# Mutating a minibinder against a quinoa cysteine proteinase inhibitor

The target is a cysteine proteinase inhibitor from Chenopodium quinoa.

Target sequence: MMNSVAQQKNIHGPVPVDPNSPKIQEVAAWALNEHNKEQNGANLVYERVLKAEQELVDGVMYYIDLEASVNVSDGNMKIRNKYYAKVFEQDWTDTLKLEEFKPLLQKNEGVAVAN

Starting binder: QKYKNGESYDINITEDGDVEIRIMPPKFKLDENGNLYLVQRINGVEIEYPVEDDKKPISDKDIKEIIKVLKEMLPFLKKFSDKKIESILKKIFQ

Predicted complex (target, then binder):
């Protein structure tokens, strides 16, 4: 079965991956740091990955739900929320690209709803 | 002004400015070292602070920081003025 190694394109879309794996945590932390560089005054602190998927797309596309926080009142209060990050990785070009970073939307009635 | 009792709130604000608040009991958590924290939720956004008898009062500066963070985390708040949100938060925290 020599042809199994030639399957570089996924045929089933994103698949779940362990949110606690070192690779996923590394990608999530990188995404948060890239977001912090782009956002004026953003100082989100990485907390953890909630859920992750990946997809082979001439590289790897990561789909990550994470928690991050902001310290306020000189550190007397921490405000925590959930975020979504989409990251593209292509090892052979040393490419990491933050495709999307956004809070997981919460509707007016106080129930978190992803849009 | 007093420290808040740590109650949690689900806030609904109509475009006409009507405000509905659902009040929920406080939640607590322990960290890995056994330190106890009060968790106050506002529309799913969690505010954590240590359980201590001598809590610092929530200042006007703190309220402004909280408003900035809440508007980033709760997009429906962006259509309301900071003064409107401040008045709601002062009722919640003070």
């Amino acid at each position: 079965m020599m042809n199994s190694v030639a399957q570089q394109k996924n045929i089933h879309g994103p698949v779940p991956v362990d949110p606690n794996s070192p690779k996923i945590q590394e990608v999530a932390a990188w995404a948060l740091n890239e977001h912090n560089k782009e956002q004026n005054g953003a100082n989100l602190v990485y907390e953890r990955v909630l859920k992750a998927e990946q997809e082979l797309v001439d590289g790897v596309m990561y789909y990550i739900d994470l928690e991050a926080s902001v310290n306020v009142s000189d550190g007397n209060m921490k405000i925590r929320n959930k975020y979504y990050a989409k990251v593209f990785e292509q090892d052979w070009t040393d490419t990491l690209k933050l495709e999307e970073f956004k809070p997981l939307l919460q509707k007016n009635e106080g129930v978190a709803v992803a849009n | 002004q007093k420290y808040k009792n740590g109650e949690s709130y689900d806030i609904n604000i109509t475009e006409d400015g009507d405000v509905e608040i659902r009040i929920m009991p406080p939640k607590f958590k322990l960290d890995e070292n056994g330190n106890l924290y009060l968790v106050q939720r506002i529309n799913g956004v969690e505010i954590e602070y240590p359980v201590e008898d001598d809590k610092k009062p929530i200042s006007d500066k703190d309220i402004k920081e909280i408003i900035k963070v809440l508007k980033e985390m709760l997009p429906f708040l962006k259509k309301f003025s900071d003064k409107k949100i401040e008045s709601i938060l002062k009722k919640i925290f003070q």

None of these binders has been made or assayed, so every structure and binding effect is a prediction.

## Trial 1

What does E48P+I66K, in the binder's fifth strand and first helix, do to the starting design?

Result: The predicted effect is strongly negative, and the start remains the incumbent. Binder Glu48 pairs its backbone with target Lys78 and forms a salt bridge with target Arg80, while Ile66 rests against target Met77 and Ile79. The mutant cannot be placed reliably. Proline lacks the amide hydrogen used in strand pairing, and lysine brings charge to a greasy patch, so either could be responsible.

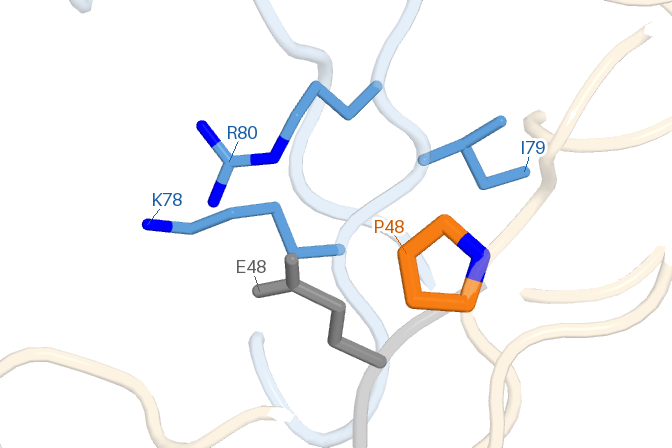
E48P overlaid on the incumbent's pose, with the old side chain gray, the new one orange, and target Lys78, Ile79 and Arg80 blue. Only one of the repeated predictions is pictured each time, with dashes for its possible hydrogen bonds; only those that persist from model to model count as bonds in the text.

## Trial 2

What if the same lysine comes with another helix mutation, as D62S+I66K?

Result: Again the predicted effect is strongly negative. Binder Asp62 hydrogen-bonds to target Ser73 and lies against target Met77, but the mutant finds no dependable binding position. Suspicion falls on the shared Lys66, although it is never tried alone.

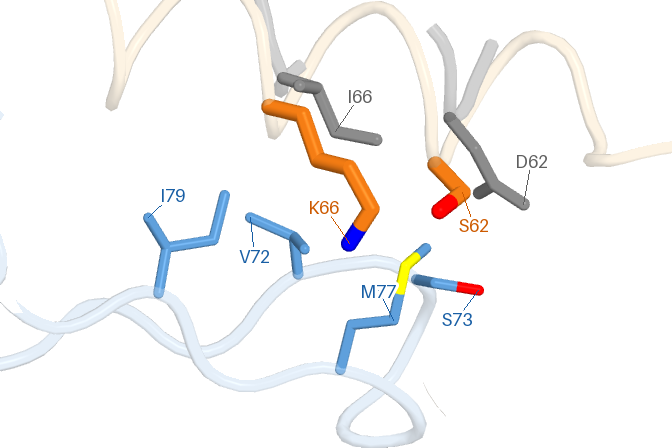
D62S+I66K overlaid on the incumbent's pose, beside target Val72, Ser73, Met77 and Ile79.

## Trial 3

How does I11E+L74Y, in the first strand and a loop, fare?

Result: It has a large negative predicted effect. Neither original residue keeps a lasting contact with the target, so contacts do not explain why docking becomes uncertain. Replacing these hydrophobic residues may disturb the binder's own fold.

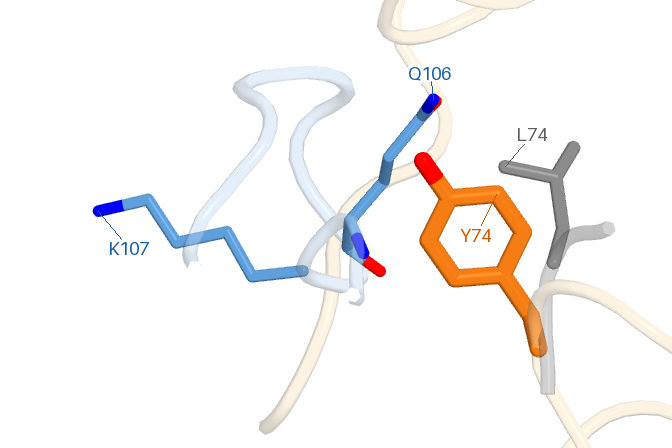
L74Y overlaid on the incumbent's pose, with target Gln106 and Lys107.

## Trial 4

What follows from E46A+M73I, in the fifth strand and first helix?

Result: The predicted effect is strongly positive, and this becomes the incumbent. Binder Ala46 gives up glutamate's salt bridge to target Arg80 but keeps the backbone pairing, and binder Glu48 now settles against that arginine. Ile73 stays against target Asn81, without methionine's backbone hydrogen bond to it or its contact with target Ile79. The stiffer isoleucine may fit at less cost in flexibility, but the credit belongs to the pair.

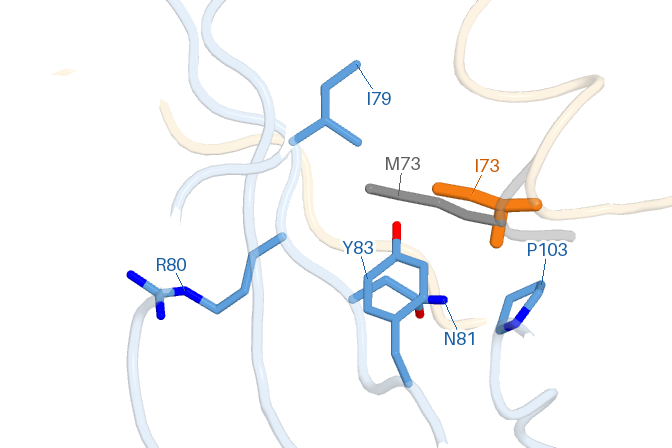
M73I with target Ile79, Asn81, Tyr83 and Pro103.

## Trial 5

Where does D10Q+V45E, in the first and fifth strands, take the design?

Result: The prediction is strongly negative. Binder Val45 only grazes target residues Ile79 to Asn81, whereas Glu45 presses on that asparagine and hydrogen-bonds to it. The binder shifts and its Ile73 loses target Asn81, suggesting that the new bond displaces a better arrangement. Gln10 also loses aspartate's faint contact with target Asn108 and Glu109.

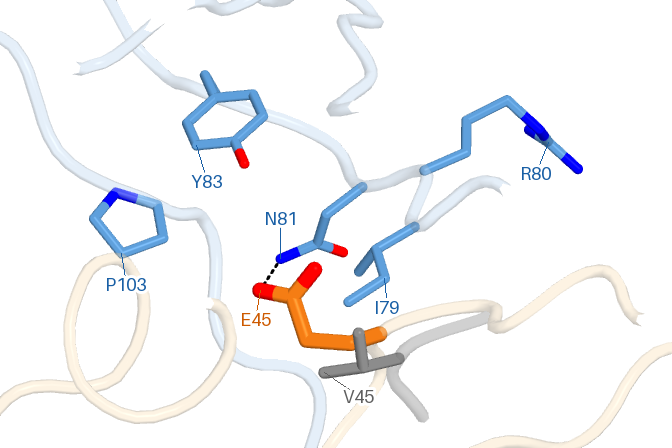
V45E with target Ile79, Arg80 and Asn81.

## Trial 6

What happens when D18T+A46E alters the second strand and restores Glu46?

Result: The predicted effect is neutral, and the incumbent stays. The salt bridge to target Arg80 returns, but binder Glu48 loses its close fit against that arginine, as does binder Asp62 against target Met77. Position 18 has no lasting target contact either way. This hints that M73I drove the gain in trial 4, though D18T clouds the comparison.

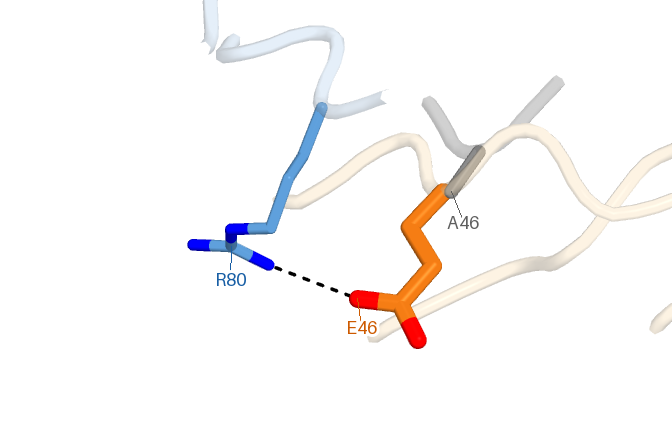
A46E beside target Arg80.

## Trial 7

What would you expect from L30K+D53N, in the third strand and a loop?

Result: A positive predicted effect makes this the new incumbent. Neither position holds the target before or after, although binder Ala46 now nestles against target Arg80. The contacts offer little explanation, and the two mutations cannot be separated.

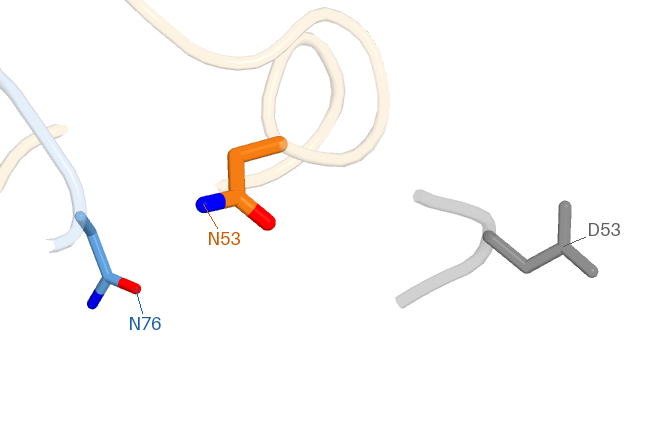
D53N with target Asn76, the previous binder overlaid on the new pose.

## Trial 8

How does the design respond to V45L+E72Q, in the fifth strand and first helix?

Result: The predicted effect is neutral, so neither mutation is kept. The longer Leu45 reaches target Ile79 and Asn81, while position 72 stays uninvolved. Binder Asp18 gains a salt bridge to target Lys107, and Val19 pairs with target Asn108. Lost packing may offset these gains, between binder Glu48 and target Arg80 and between binder Ile73 and target Pro103.

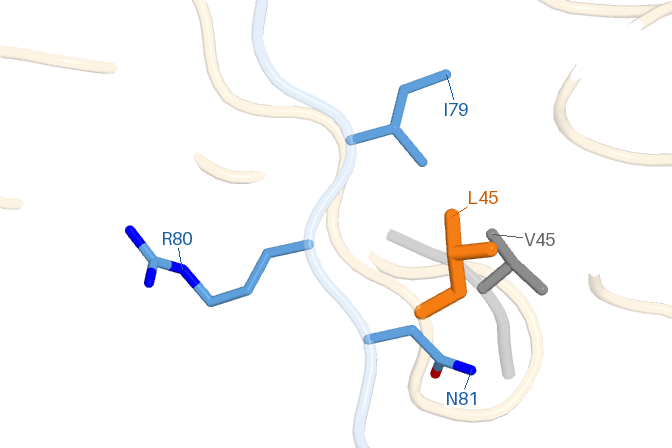
V45L with target Ile79, Arg80 and Asn81.

## Trial 9

What about Y37F+I58W, in the fourth strand and a loop?

Result: Predicted binding is essentially unchanged, and the incumbent stays. Binder Trp58 leans on target Met77, which isoleucine only brushed, and Phe37 skims target Asn76 as tyrosine did. Packing is lost between binder Ala46 and target Arg80 and between binder Asp62 and target Ser73, so contacts seem merely to be traded.

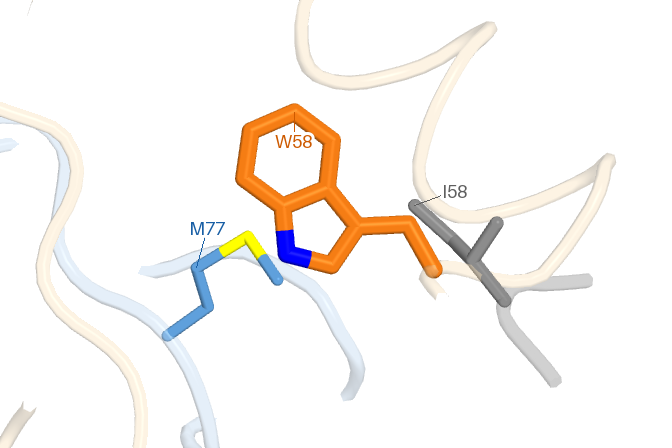
I58W beside target Met77.

## Trial 10

Which way does G44D+E65R, in a loop and the first helix, move the prediction?

Result: The predicted effect is negative. Binder Arg65 stays against target Val72 but loses glutamate's hydrogen bond to the backbone of target Ser73. Asp44 gains a salt bridge to target Lys82. The binder shifts, its Val19 meeting target Asn108 and Gly110 as its Ala46 loosens against target Arg80. These peripheral gains apparently cannot repay the disturbance.

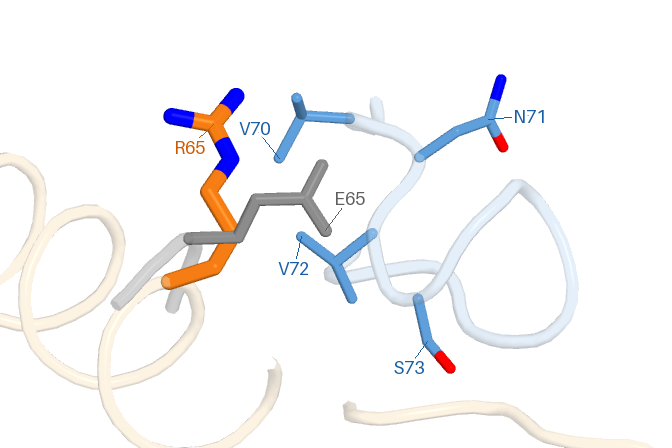
E65R with target Val70, Asn71, Val72 and Ser73.

## Trial 11

What comes of E48K+D62E, which reverses a strand charge and lengthens a helix acid?

Result: The prediction comes out negative. Binder Glu62 preserves aspartate's contacts with target Ser73. Lys48 keeps the backbone pairing with target Lys78 but loses both the salt bridge and the packing with target Arg80. A positive charge beside two basic target residues is the likelier cause, despite a new hydrogen bond from binder Asn12 to target Asn108.

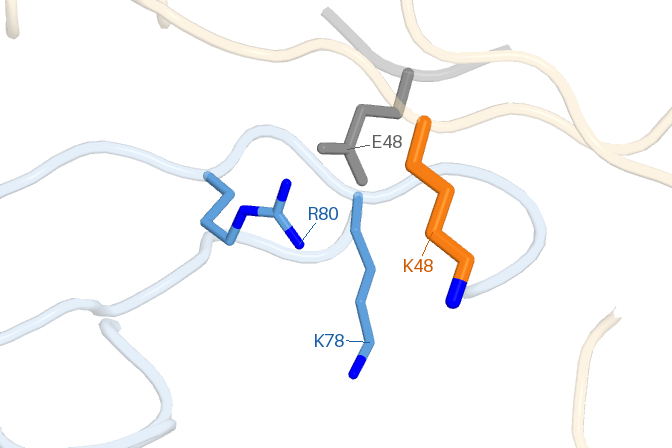
E48K with target Lys78 and Arg80.

## Trial 12

How does the fifth strand take A46L+E48G?

Result: The pair has a negative predicted effect. Binder Leu46 makes the same contacts with target Arg80 as alanine. Gly48 still pairs with target Lys78 but has no side chain for the arginine, and its flexibility may weaken the strand. Elsewhere, binder Ile47 closes onto target Ile79, and binder Glu32 forms a salt bridge with target Lys78 while nearing the like-charged target Glu47.

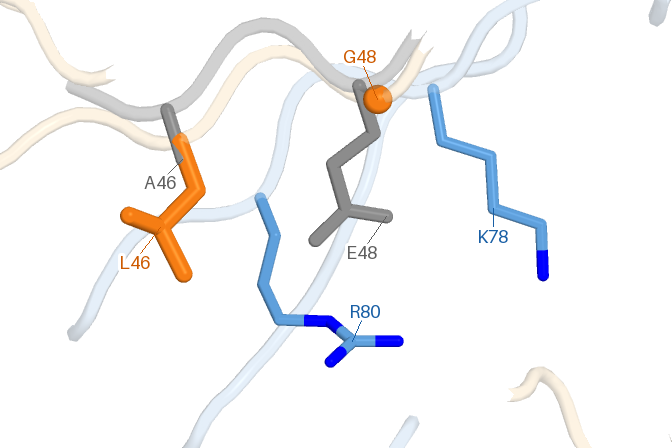
A46L+E48G with target Lys78 and Arg80.

## Trial 13

And A46M+K61T, in the fifth strand and first helix?

Result: The predicted effect is neutral, leaving the incumbent in place. Binder Met46 pairs with and lies against target Arg80 just as alanine does, while Thr61 drops lysine's glancing contact with target Asp74. Position 46 appears to work mainly through its backbone.

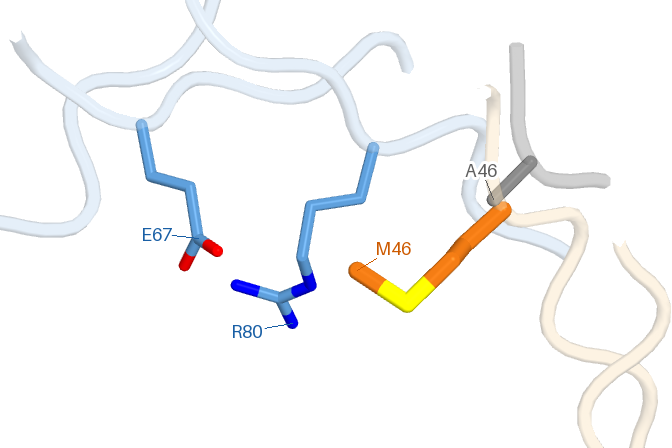
A46M with target Glu67 and Arg80.

## Trial 14

What does Y37R+E65D do in the fourth strand and first helix?

Result: Predicted binding holds level, and the incumbent stays. Binder Arg37 hydrogen-bonds to the backbone of target Asn76, which tyrosine only skimmed. The shorter Asp65 loses the bond to target Ser73 and scarcely reaches target Val72. Gain and loss may cancel.

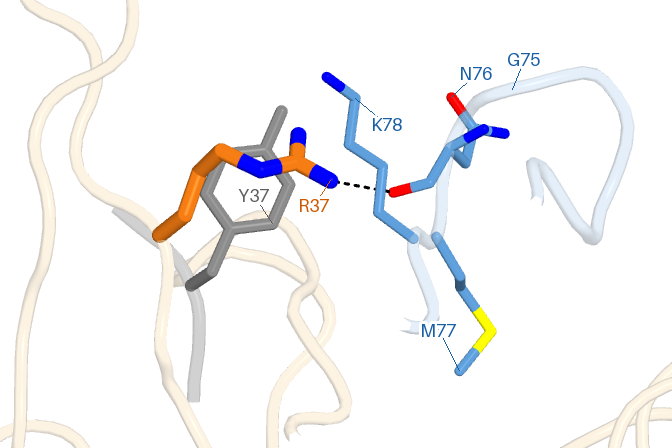
Y37R with target Gly75, Asn76, Met77 and Lys78.

## Trial 15

How does E48F+I73L, in the fifth strand and first helix, compare with the incumbent?

Result: Its predicted effect is strongly negative. Binder Phe48 keeps the backbone pairing and lies across target Lys78 and Arg80, but cannot form the salt bridge, and binder Arg41 now sits close to that arginine. Leu73 adds target Tyr83 to isoleucine's partners, target Asn81 and Pro103. Losing the acid fits the other setbacks at position 48, though leucine may contribute.

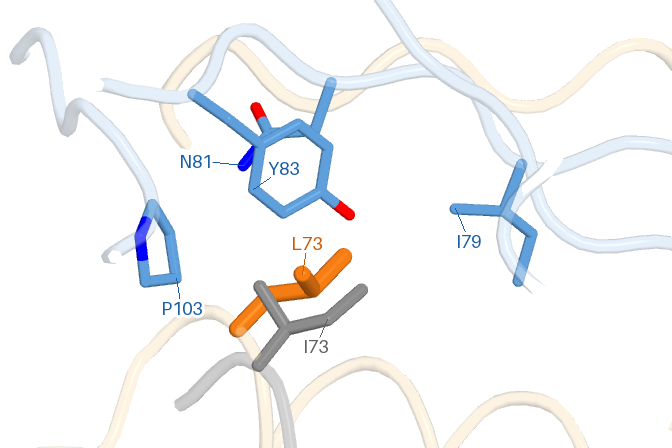
I73L with target Ile79, Asn81, Tyr83 and Pro103.

## Trial 16

What is your guess for V45K+V69A, in the same strand and helix?

Result: The predicted effect is large and negative. Binder Val69 sits against target Val70 and Ile79, with binder Val45 at the edge of that patch, and the mutant yields no trustworthy complex. Alanine probably leaves a hydrophobic gap, while lysine may be repelled by target Arg80.

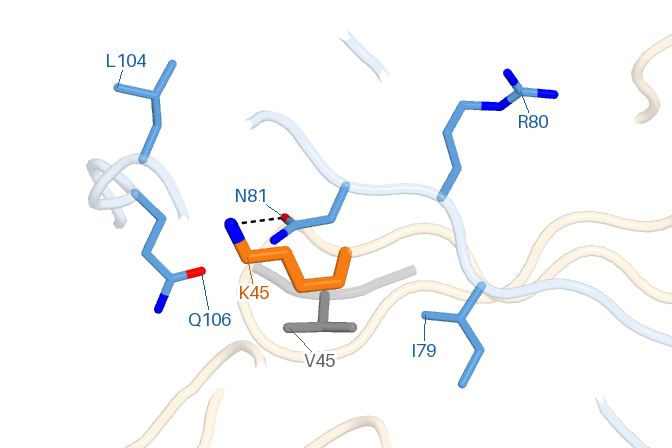
V45K with target Ile79, Arg80, Asn81, Leu104 and Gln106.

## Trial 17

What if P50Y+E65P removes a proline from the fifth strand and puts one in the first helix?

Result: The prediction is strongly negative. Binder Tyr50 gains backbone pairing and packing with target Asn76, which proline only grazed. Pro65, however, loses the bond to target Ser73 and most contact with target Val72. The binder shifts, loosening at its Ala46 and Asp62, plausibly because proline distorts the helix.

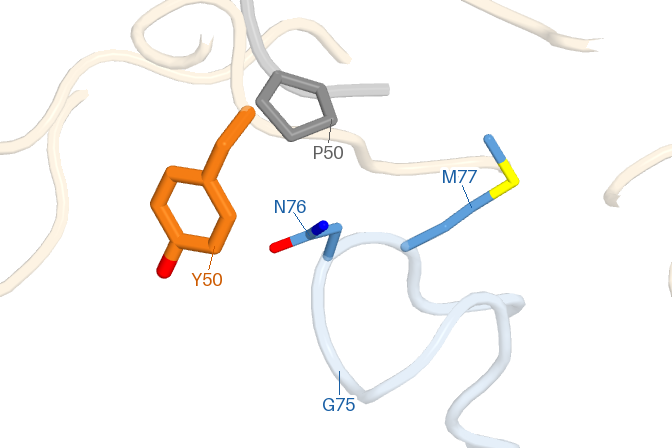
P50Y with target Gly75, Asn76 and Met77.

## Trial 18

What happens when V45H+I47F puts two rings on the fifth strand?

Result: A strongly negative effect is predicted. Binder Val45 and Ile47 lightly touch the target strand from Met77 to Asn81, and the mutant has no convincing placement. The rings may crowd the space between the binder's strand and helix, but the contacts cannot confirm this.

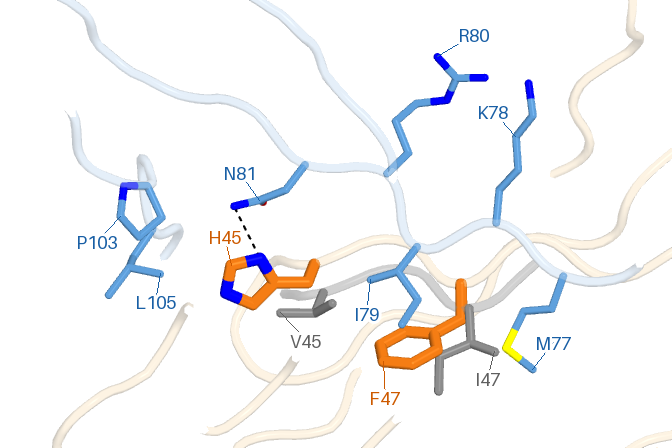
V45H+I47F with target Met77 through Asn81, Pro103 and Leu105.

## What this target wants

The best design overall is the incumbent from trial 7, carrying L30K+E46A+D53N+M73I. Relative to the start, the predicted effect is strongly positive, and the interface is modelled with confidence.

Final binder: QKYKNGESYDINITEDGDVEIRIMPPKFKKDENGNLYLVQRINGVAIEYPVENDKKPISDKDIKEIIKVLKEILPFLKKFSDKKIESILKKIFQ

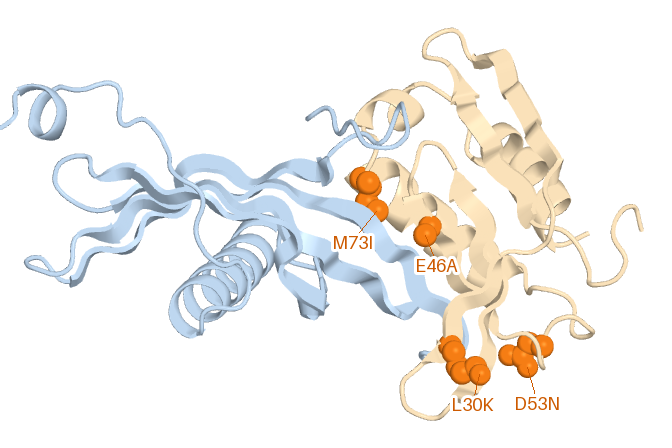
The final complex, with the target pale blue, the binder pale orange and the mutated side chains as orange spheres.

The predictions favor a binder strand whose positions 46 and 48 pair with the backbone of target Arg80 and Lys78. Position 46 tolerates alanine, glutamate or methionine. Position 48 appears to need glutamate for its salt bridge to target Arg80, since every variant replacing it fares worse, though each carries a second mutation.

They also favor hydrophobic cover for target Val70, Met77 and Ile79, supplied by binder Tyr49, Ile66 and Val69, with binder Ile73 against target Asn81 and Pro103. Acids at binder positions 62 and 65 provide hydrogen bonds to target Ser73.

The predictions argue against charge at binder positions 45 and 66, a smaller side chain at 69, proline at 48 or 65, rings at both 45 and 47, and replacing binder Ile11 and Leu74 with more polar residues. Added contacts alone are a poor guide, because each variant that gains them while shifting the binder is predicted to fare worse.